Scientist: The target is an unannotated protein from an unclassified Lentimonas, possibly a single domain of it: MVYQVILSNRSIDDLKGICEYIAAENAEAAQKLGHALLNQIQALNELPRRGRIYDASDSVTIYEIPMKGYRAFYQINESAKQIQVLHIRHAARSEPKL

The starting binder is this nanobody, numbered sequentially along its chain: QVQLVESGGGSVQAGGSLRLSCAASGQTISDYIYGWFRQAPGKEREGVAALMWFISYTYYADSVKGRFTVSLDNAKNTVYLQMNSLKPEDTALYYCAANKRVILNPIDPDAYAYWGQGTQVTVSA

Here is the predicted structure of the unmutated complex.
Amino acid sequence: MVYQVILSNRSIDDLKGICEYIAAENAEAAQKLGHALLNQIQALNELPRRGRIYDASDSVTIYEIPMKGYRAFYQINESAKQIQVLHIRHAARSEPKL
Amino acid sequence: QVQLVESGGGSVQAGGSLRLSCAASGQTISDYIYGWFRQAPGKEREGVAALMWFISYTYYADSVKGRFTVSLDNAKNTVYLQMNSLKPEDTALYYCAANKRVILNPIDPDAYAYWGQGTQVTVSA
């Protein structure tokens, strides 16, 4: 079963910020990194639960996956068959406030 | 709000090429994902390809991978679908669609909020 992978406004802003920071010195590297990150995120469409549980409550489970020096945080909406990407952060940064 | 106008459809023999255009206008059009869809008579509308504008990130349905290329011209605010090695089964009405909520694959037309009027592609044997 295939899920739709949806980027939240925050995760789009995160991706833009990552790419803009790198593009200031190397536009080709920024594009390659951005594409690599999106490919790894898209791969969740067939294996939505391959990420580790980052935080779980009675109402919400947040998963994470590592991605070449970055981490993506997402949740799964089973009724809509959607994976909602909430945040993308550099792996060395502090834990996001979700 | 985004408005979409497709062009470039026509008739071609199998093995030929066509390039479709989708001119986008409106506010913040660079924040949208753009999808190409097609619908043959009596069949469901299906996703063909998609492009996330700001980094030109692209996706393709397996049936067109390697033959179709989606691209962007920022100066003309236009998304293109280059269709090569066309087959009779590519015959359909082709639509450009857009959505601000970014979906990374072109499989659900109901997730796209904005649509063009369509342009016909006919591929004869």

Colleague: All the complexes and binding outcomes here are computed, not measured.

Scientist: If you tried I103T in the binder, what would you anticipate for binding?

Colleague: A predicted decline. Binder I103, in CDR3, rests against Q4 on a target strand, and threonine keeps that contact. The contacts don't explain the loss, though a shorter side chain may cover the strand less well.

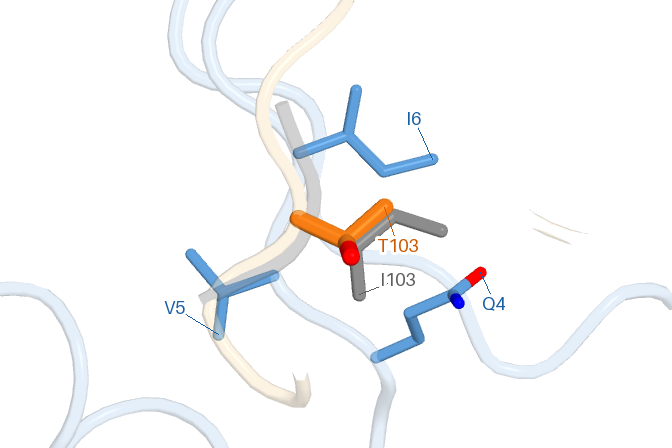
Binder edit I103T beside target Q4, V5 and I6, with the old side chain gray, the new one orange and target residues blue. Throughout, dashed lines are the polar contacts of just the one model drawn; some don't hold up in repeat predictions, and the text doesn't count them.

Scientist: Will F54K let the binder engage the target more strongly?

Colleague: No, far less strongly, by prediction. Binder F54, in CDR2, lies against L15 and K16 on a target helix, and the lysine design has no reliable placement. Trading a nonpolar ring for a positive charge beside target K16 plausibly costs packing and adds repulsion.

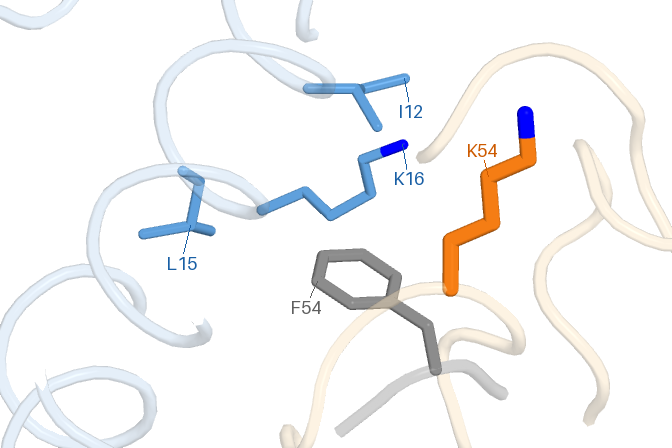
Binder edit F54K beside target I12, L15 and K16.

Scientist: Would N105S bind better or worse than the current lead, still the starting design?

Colleague: Worse, in the predictions. Binder N105 only grazes target Q42 and N45. With serine the modeled complex is uncertain, and those faint contacts offer little explanation.

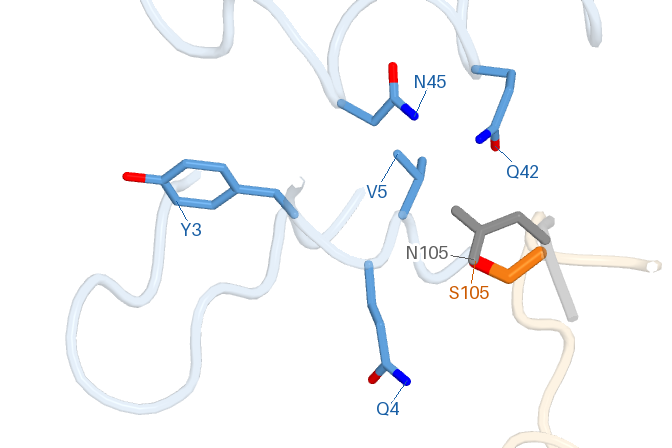
Binder edit N105S near target V5, Q42 and N45.

Scientist: Does D108L weaken or strengthen binding?

Colleague: It weakens predicted binding sharply. Binder D108 hardly reaches target Q4, yet the leucine design cannot be placed with confidence. The aspartate might help shape CDR3, but the contacts don't establish that.

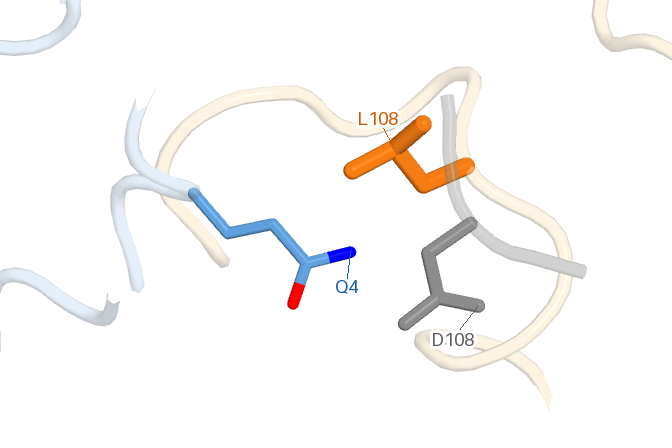
Binder edit D108L, laid onto the earlier design's pose, near target Q4.

Scientist: Assuming V102L were built, would it beat the current lead?

Colleague: Probably not; it is expected to fall short. Binder V102 makes a backbone-to-backbone hydrogen bond with target L7 and nestles against target L7 and I12. Leucine leaves the binding mode unresolved. Valine's compact, beta-branched shape favors an extended backbone, which may suit this strand pairing.

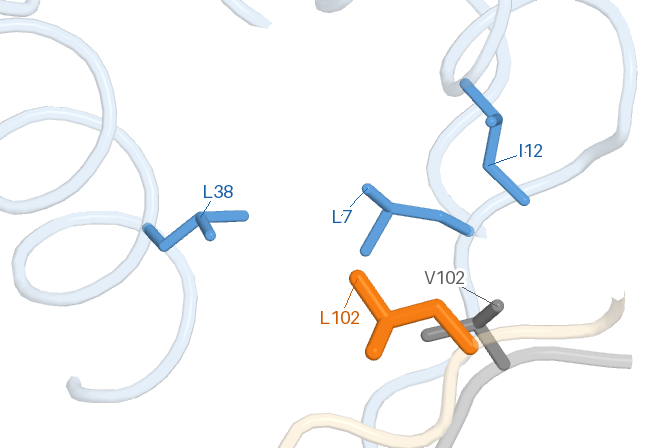
Binder edit V102L among target L7, I12 and L38.

Scientist: What would you anticipate from Y57T?

Colleague: A decline in computed binding. Binder Y57 lies along a target helix, touching H35, L38 and N39 and hydrogen bonding to N39. The threonine design gives no dependable complex, and its side chain is probably too short to span that surface.

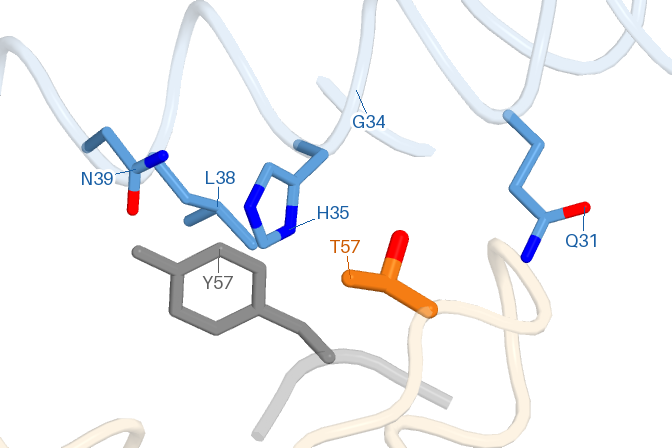
Binder edit Y57T beside target H35, L38 and N39.

Scientist: Will L104A make the binder hold on more strongly?

Colleague: No, the predicted hold is much weaker. Binder L104 pairs its backbone with target V5 and contacts target V5, L7, L38 and Q42, between strand and helix. Alanine's placement is uncertain, but a methyl group would likely leave this largely hydrophobic groove underfilled.

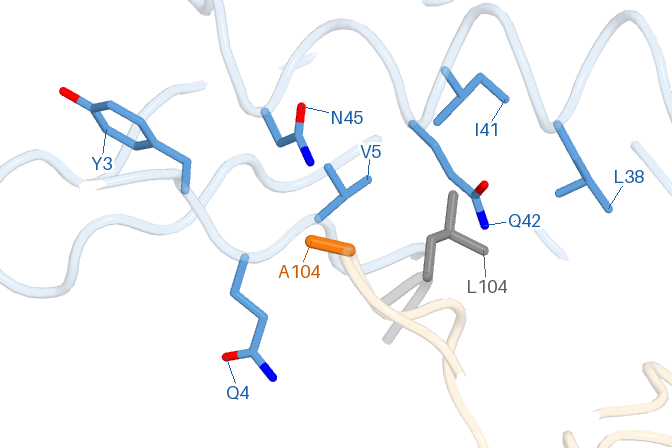
Binder edit L104A among target V5, L38, I41 and Q42.

Scientist: Would L104I bind better or worse than the current lead?

Colleague: Worse, as modeled. Isoleucine matches leucine in size and greasiness, yet gives no trustworthy fit against the target. That suggests shape matters in this groove, and that branching nearer the backbone fits poorly.

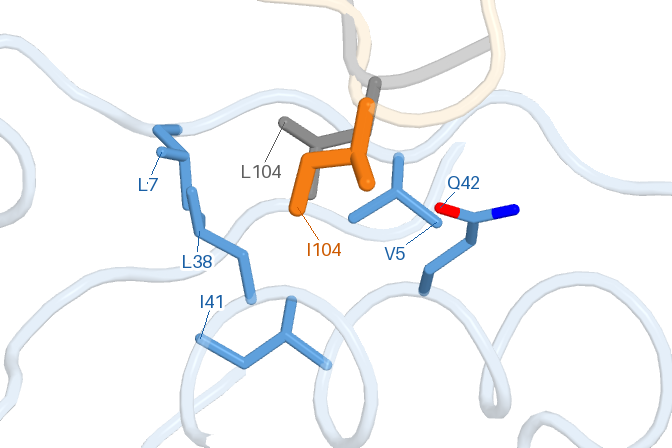
Binder edit L104I among target V5, L7, L38 and Q42.

Scientist: Does Y59I weaken or strengthen binding?

Colleague: It greatly strengthens predicted binding, and this design becomes the current lead. Binder position 59 only brushes target Q42 with either residue, so the contact changes lie elsewhere. Binder Y57 gains a hydrogen bond to target Q42, while binder N105 gains a backbone pairing with target V5 and contact with target N45. Packing is lost between binder M52 and target L38, and between binder I55 and target H35. Removing the bulky ring may let both loops settle into a better fit.

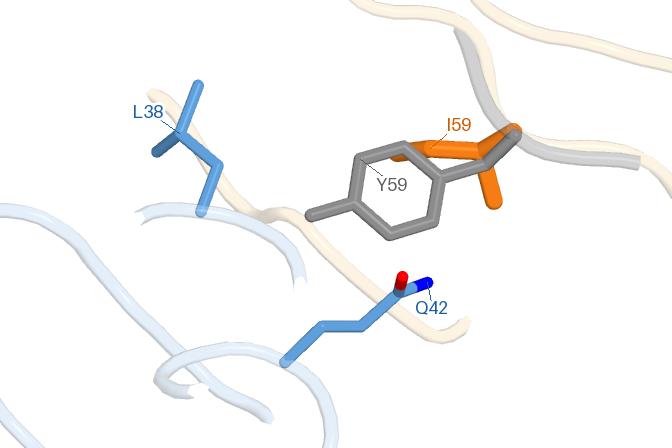
Binder edit Y59I near target L38 and Q42.

Scientist: If N105S were built on top of Y59I, would it beat the current lead?

Colleague: Probably not; they are predicted to be even, so asparagine stays. Binder N105 now touches target V5 and N45. Serine keeps the backbone bond to target V5, touches target Q42 and hydrogen bonds to target N45. The edit may be tolerated this time because the backbone pairing now steadies the position.

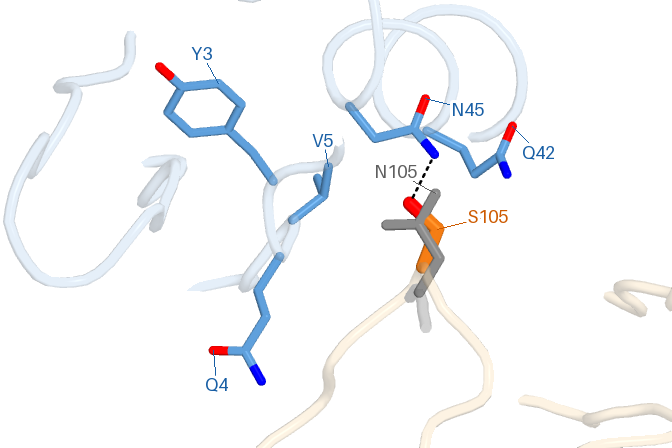
Binder edit N105S beside target V5, Q42 and N45.

Scientist: What would you anticipate from I103T with Y59I in place?

Colleague: A large predicted decline. Binder I103 here covers target Q4 and I6, and threonine trades both contacts for a hydrogen bond to the backbone of target V5. Binder Y57 loses its bond to target Q42, binder L104 leaves target I41, and binder M52 and I55 regain their earlier contacts with target L38 and H35. The new bond apparently cannot repay the lost packing and shifted fit.

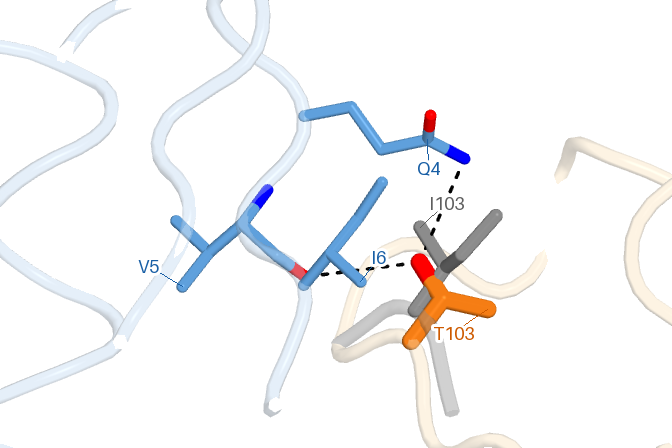
Binder edit I103T against target Q4, V5 and I6.

Scientist: Will F54K+I103T let the binder engage more strongly?

Colleague: No, far less strongly, the predictions say. In the current lead, binder F54 meets target I12, L15 and K16, while binder I103 meets target Q4 and I6. No convincing complex emerges with both replaced. Each edit is unfavorable alone, so both probably contribute.

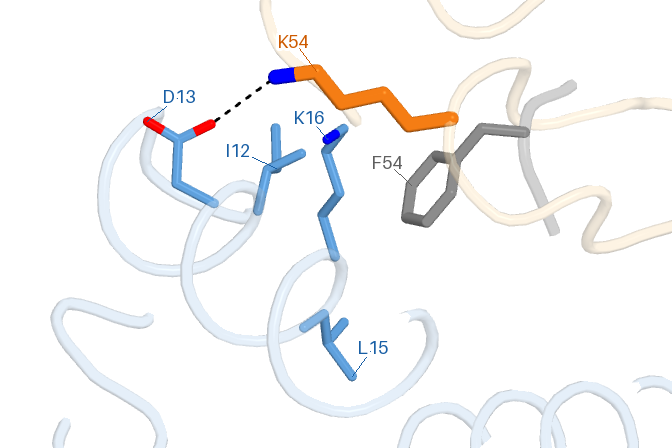
Binder edit F54K near target I12, D13, L15 and K16.

Scientist: Would I103Q+N105Y bind better or worse than the current lead?

Colleague: Better, by prediction, so both edits join Y59I in the current lead. Binder Q103 keeps isoleucine's contacts with target Q4 and I6. Binder Y105 retains the backbone bond to target V5 and the contacts with target V5 and N45, and extends to target V2 and Q42. Binder L104 meanwhile stops leaning on target Q42. Since the edits arrive together, neither can take the credit alone.

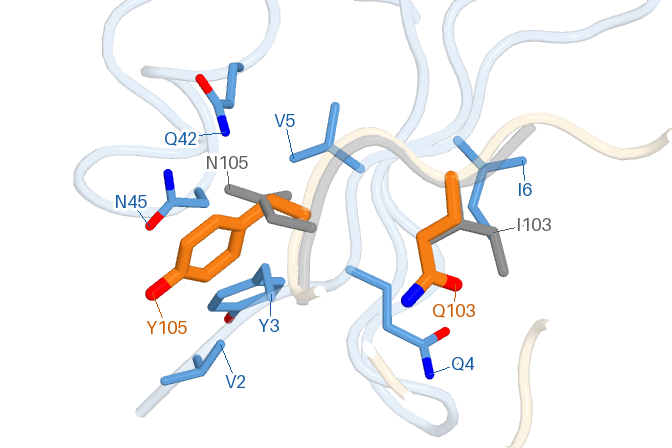
Binder edits I103Q+N105Y beside target V2, Q4, V5, I6, Q42 and N45.

Scientist: Does Y105A weaken or strengthen binding?

Colleague: Neither; predicted binding is steady, and tyrosine stays. Alanine gives up target V2 but still touches target V5, Q42 and N45, with the backbone bond intact. Binder L104 regains its packing against target Q42, and binder I55 loses its own against target Q31. The ring therefore seems dispensable, and the backbone pairing may matter more.

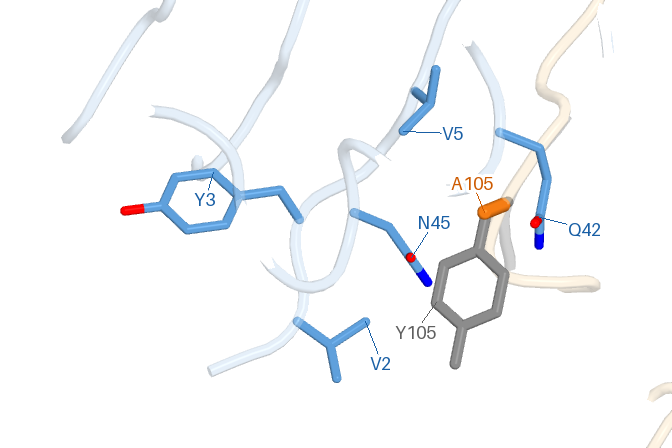
Binder edit Y105A beside target V2, V5, Q42 and N45.

Scientist: Assuming F54L+Y105F were built, would it beat the current lead?

Colleague: Probably not; it is expected to fall far short. Binder F54 loses the ring that sits by target L15 and K16, binder Y105 loses its hydroxyl, and the resulting arrangement is unreliable. Because position 105 tolerates alanine, F54L is the likelier cause, but no design isolates it.

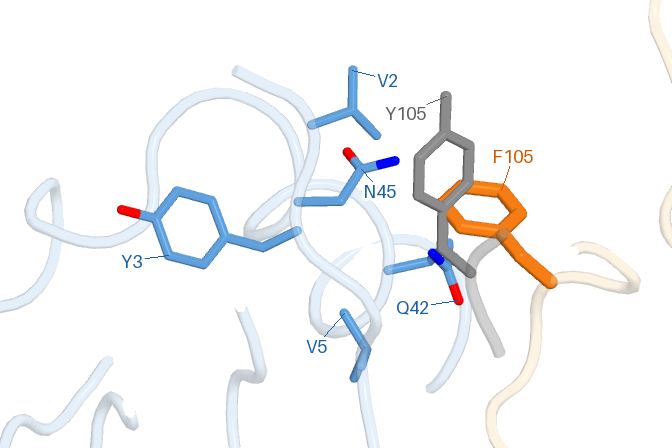
Binder edit Y105F near target V2, V5, Q42 and N45.

Scientist: If you tried Q103E, what would you anticipate?

Colleague: A decline in modeled binding. Glutamate touches target Q4 and I6 just as glutamine does, while binder I55 loses contact with target G34. The two side chains are nearly the same shape, so the cost may come from partly burying a charge against uncharged residues.

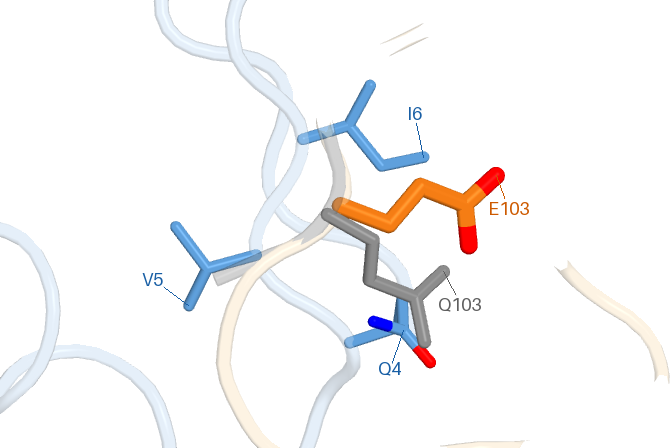
Binder edit Q103E against target Q4, V5 and I6.

Scientist: Will V102L let the current lead engage more strongly?

Colleague: No, much less strongly, as computed. Leucine still reaches target I12 but loses valine's packing and backbone bond with target L7. Binder L104 also loses its backbone bond to target V5, binder R101 leaves target I6, and binder M52 leaves target L7. The larger side chain seems to pry CDR3 away from the strand.

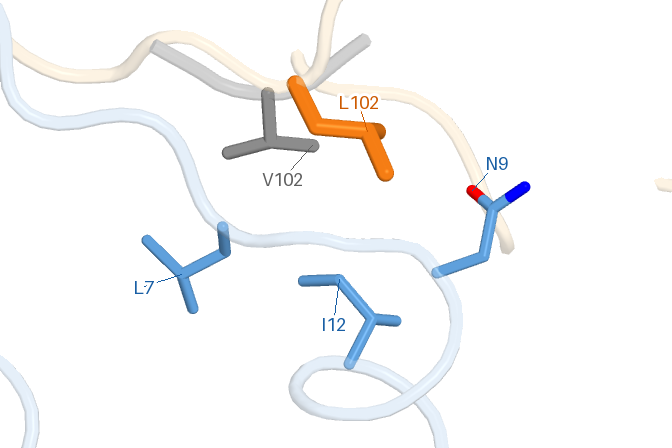
Binder edit V102L beside target L7, N9 and I12.

Scientist: Which design comes out best overall?

Colleague: The one carrying Y59I+I103Q+N105Y. Its interface is modeled with confidence, and it is predicted to bind far better than the start. Its sequence is: QVQLVESGGGSVQAGGSLRLSCAASGQTISDYIYGWFRQAPGKEREGVAALMWFISYTIYADSVKGRFTVSLDNAKNTVYLQMNSLKPEDTALYYCAANKRVQLYPIDPDAYAYWGQGTQVTVSA

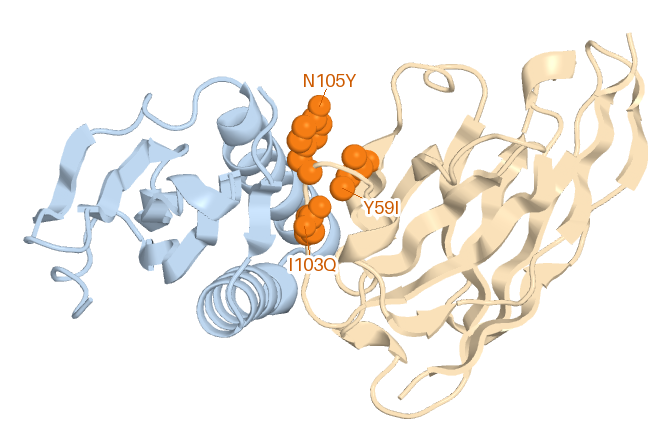
The whole final complex, with the target pale blue, the binder pale orange and the side chains of Y59I+I103Q+N105Y as orange spheres.

Scientist: So what does this target want from a binder?

Colleague: The predictions favor a CDR3 that runs along the target's strand, with backbone hydrogen bonds from binder 102 to target L7 and from binder 104 and 105 to target V5. On the binder, they favor compact valine at 102 and leucine at 104 to fill the hydrophobic groove. Position 103 does best with an uncharged side chain long enough to cover target Q4 and I6, such as glutamine or isoleucine. Position 105 accepts small or large residues once its backbone is paired.

Against the target's helices, the predictions favor aromatic residues in CDR2: binder F54 by target L15 and K16, and binder Y57 along target H35 and L38, hydrogen bonding to target N39 and Q42. Binder D31 also forms a salt bridge with target K16, though no edit tests it. At binder 59, on the rim, isoleucine is much preferred to tyrosine.

The binder edits they disfavor are lysine at 54, threonine at 57, leucine at 102, threonine or glutamate at 103, alanine or isoleucine at 104, and leucine at 108. Positions 59 and 108 also warn against dismissing a residue that scarcely meets the target, since changing one can move predicted binding a long way in either direction.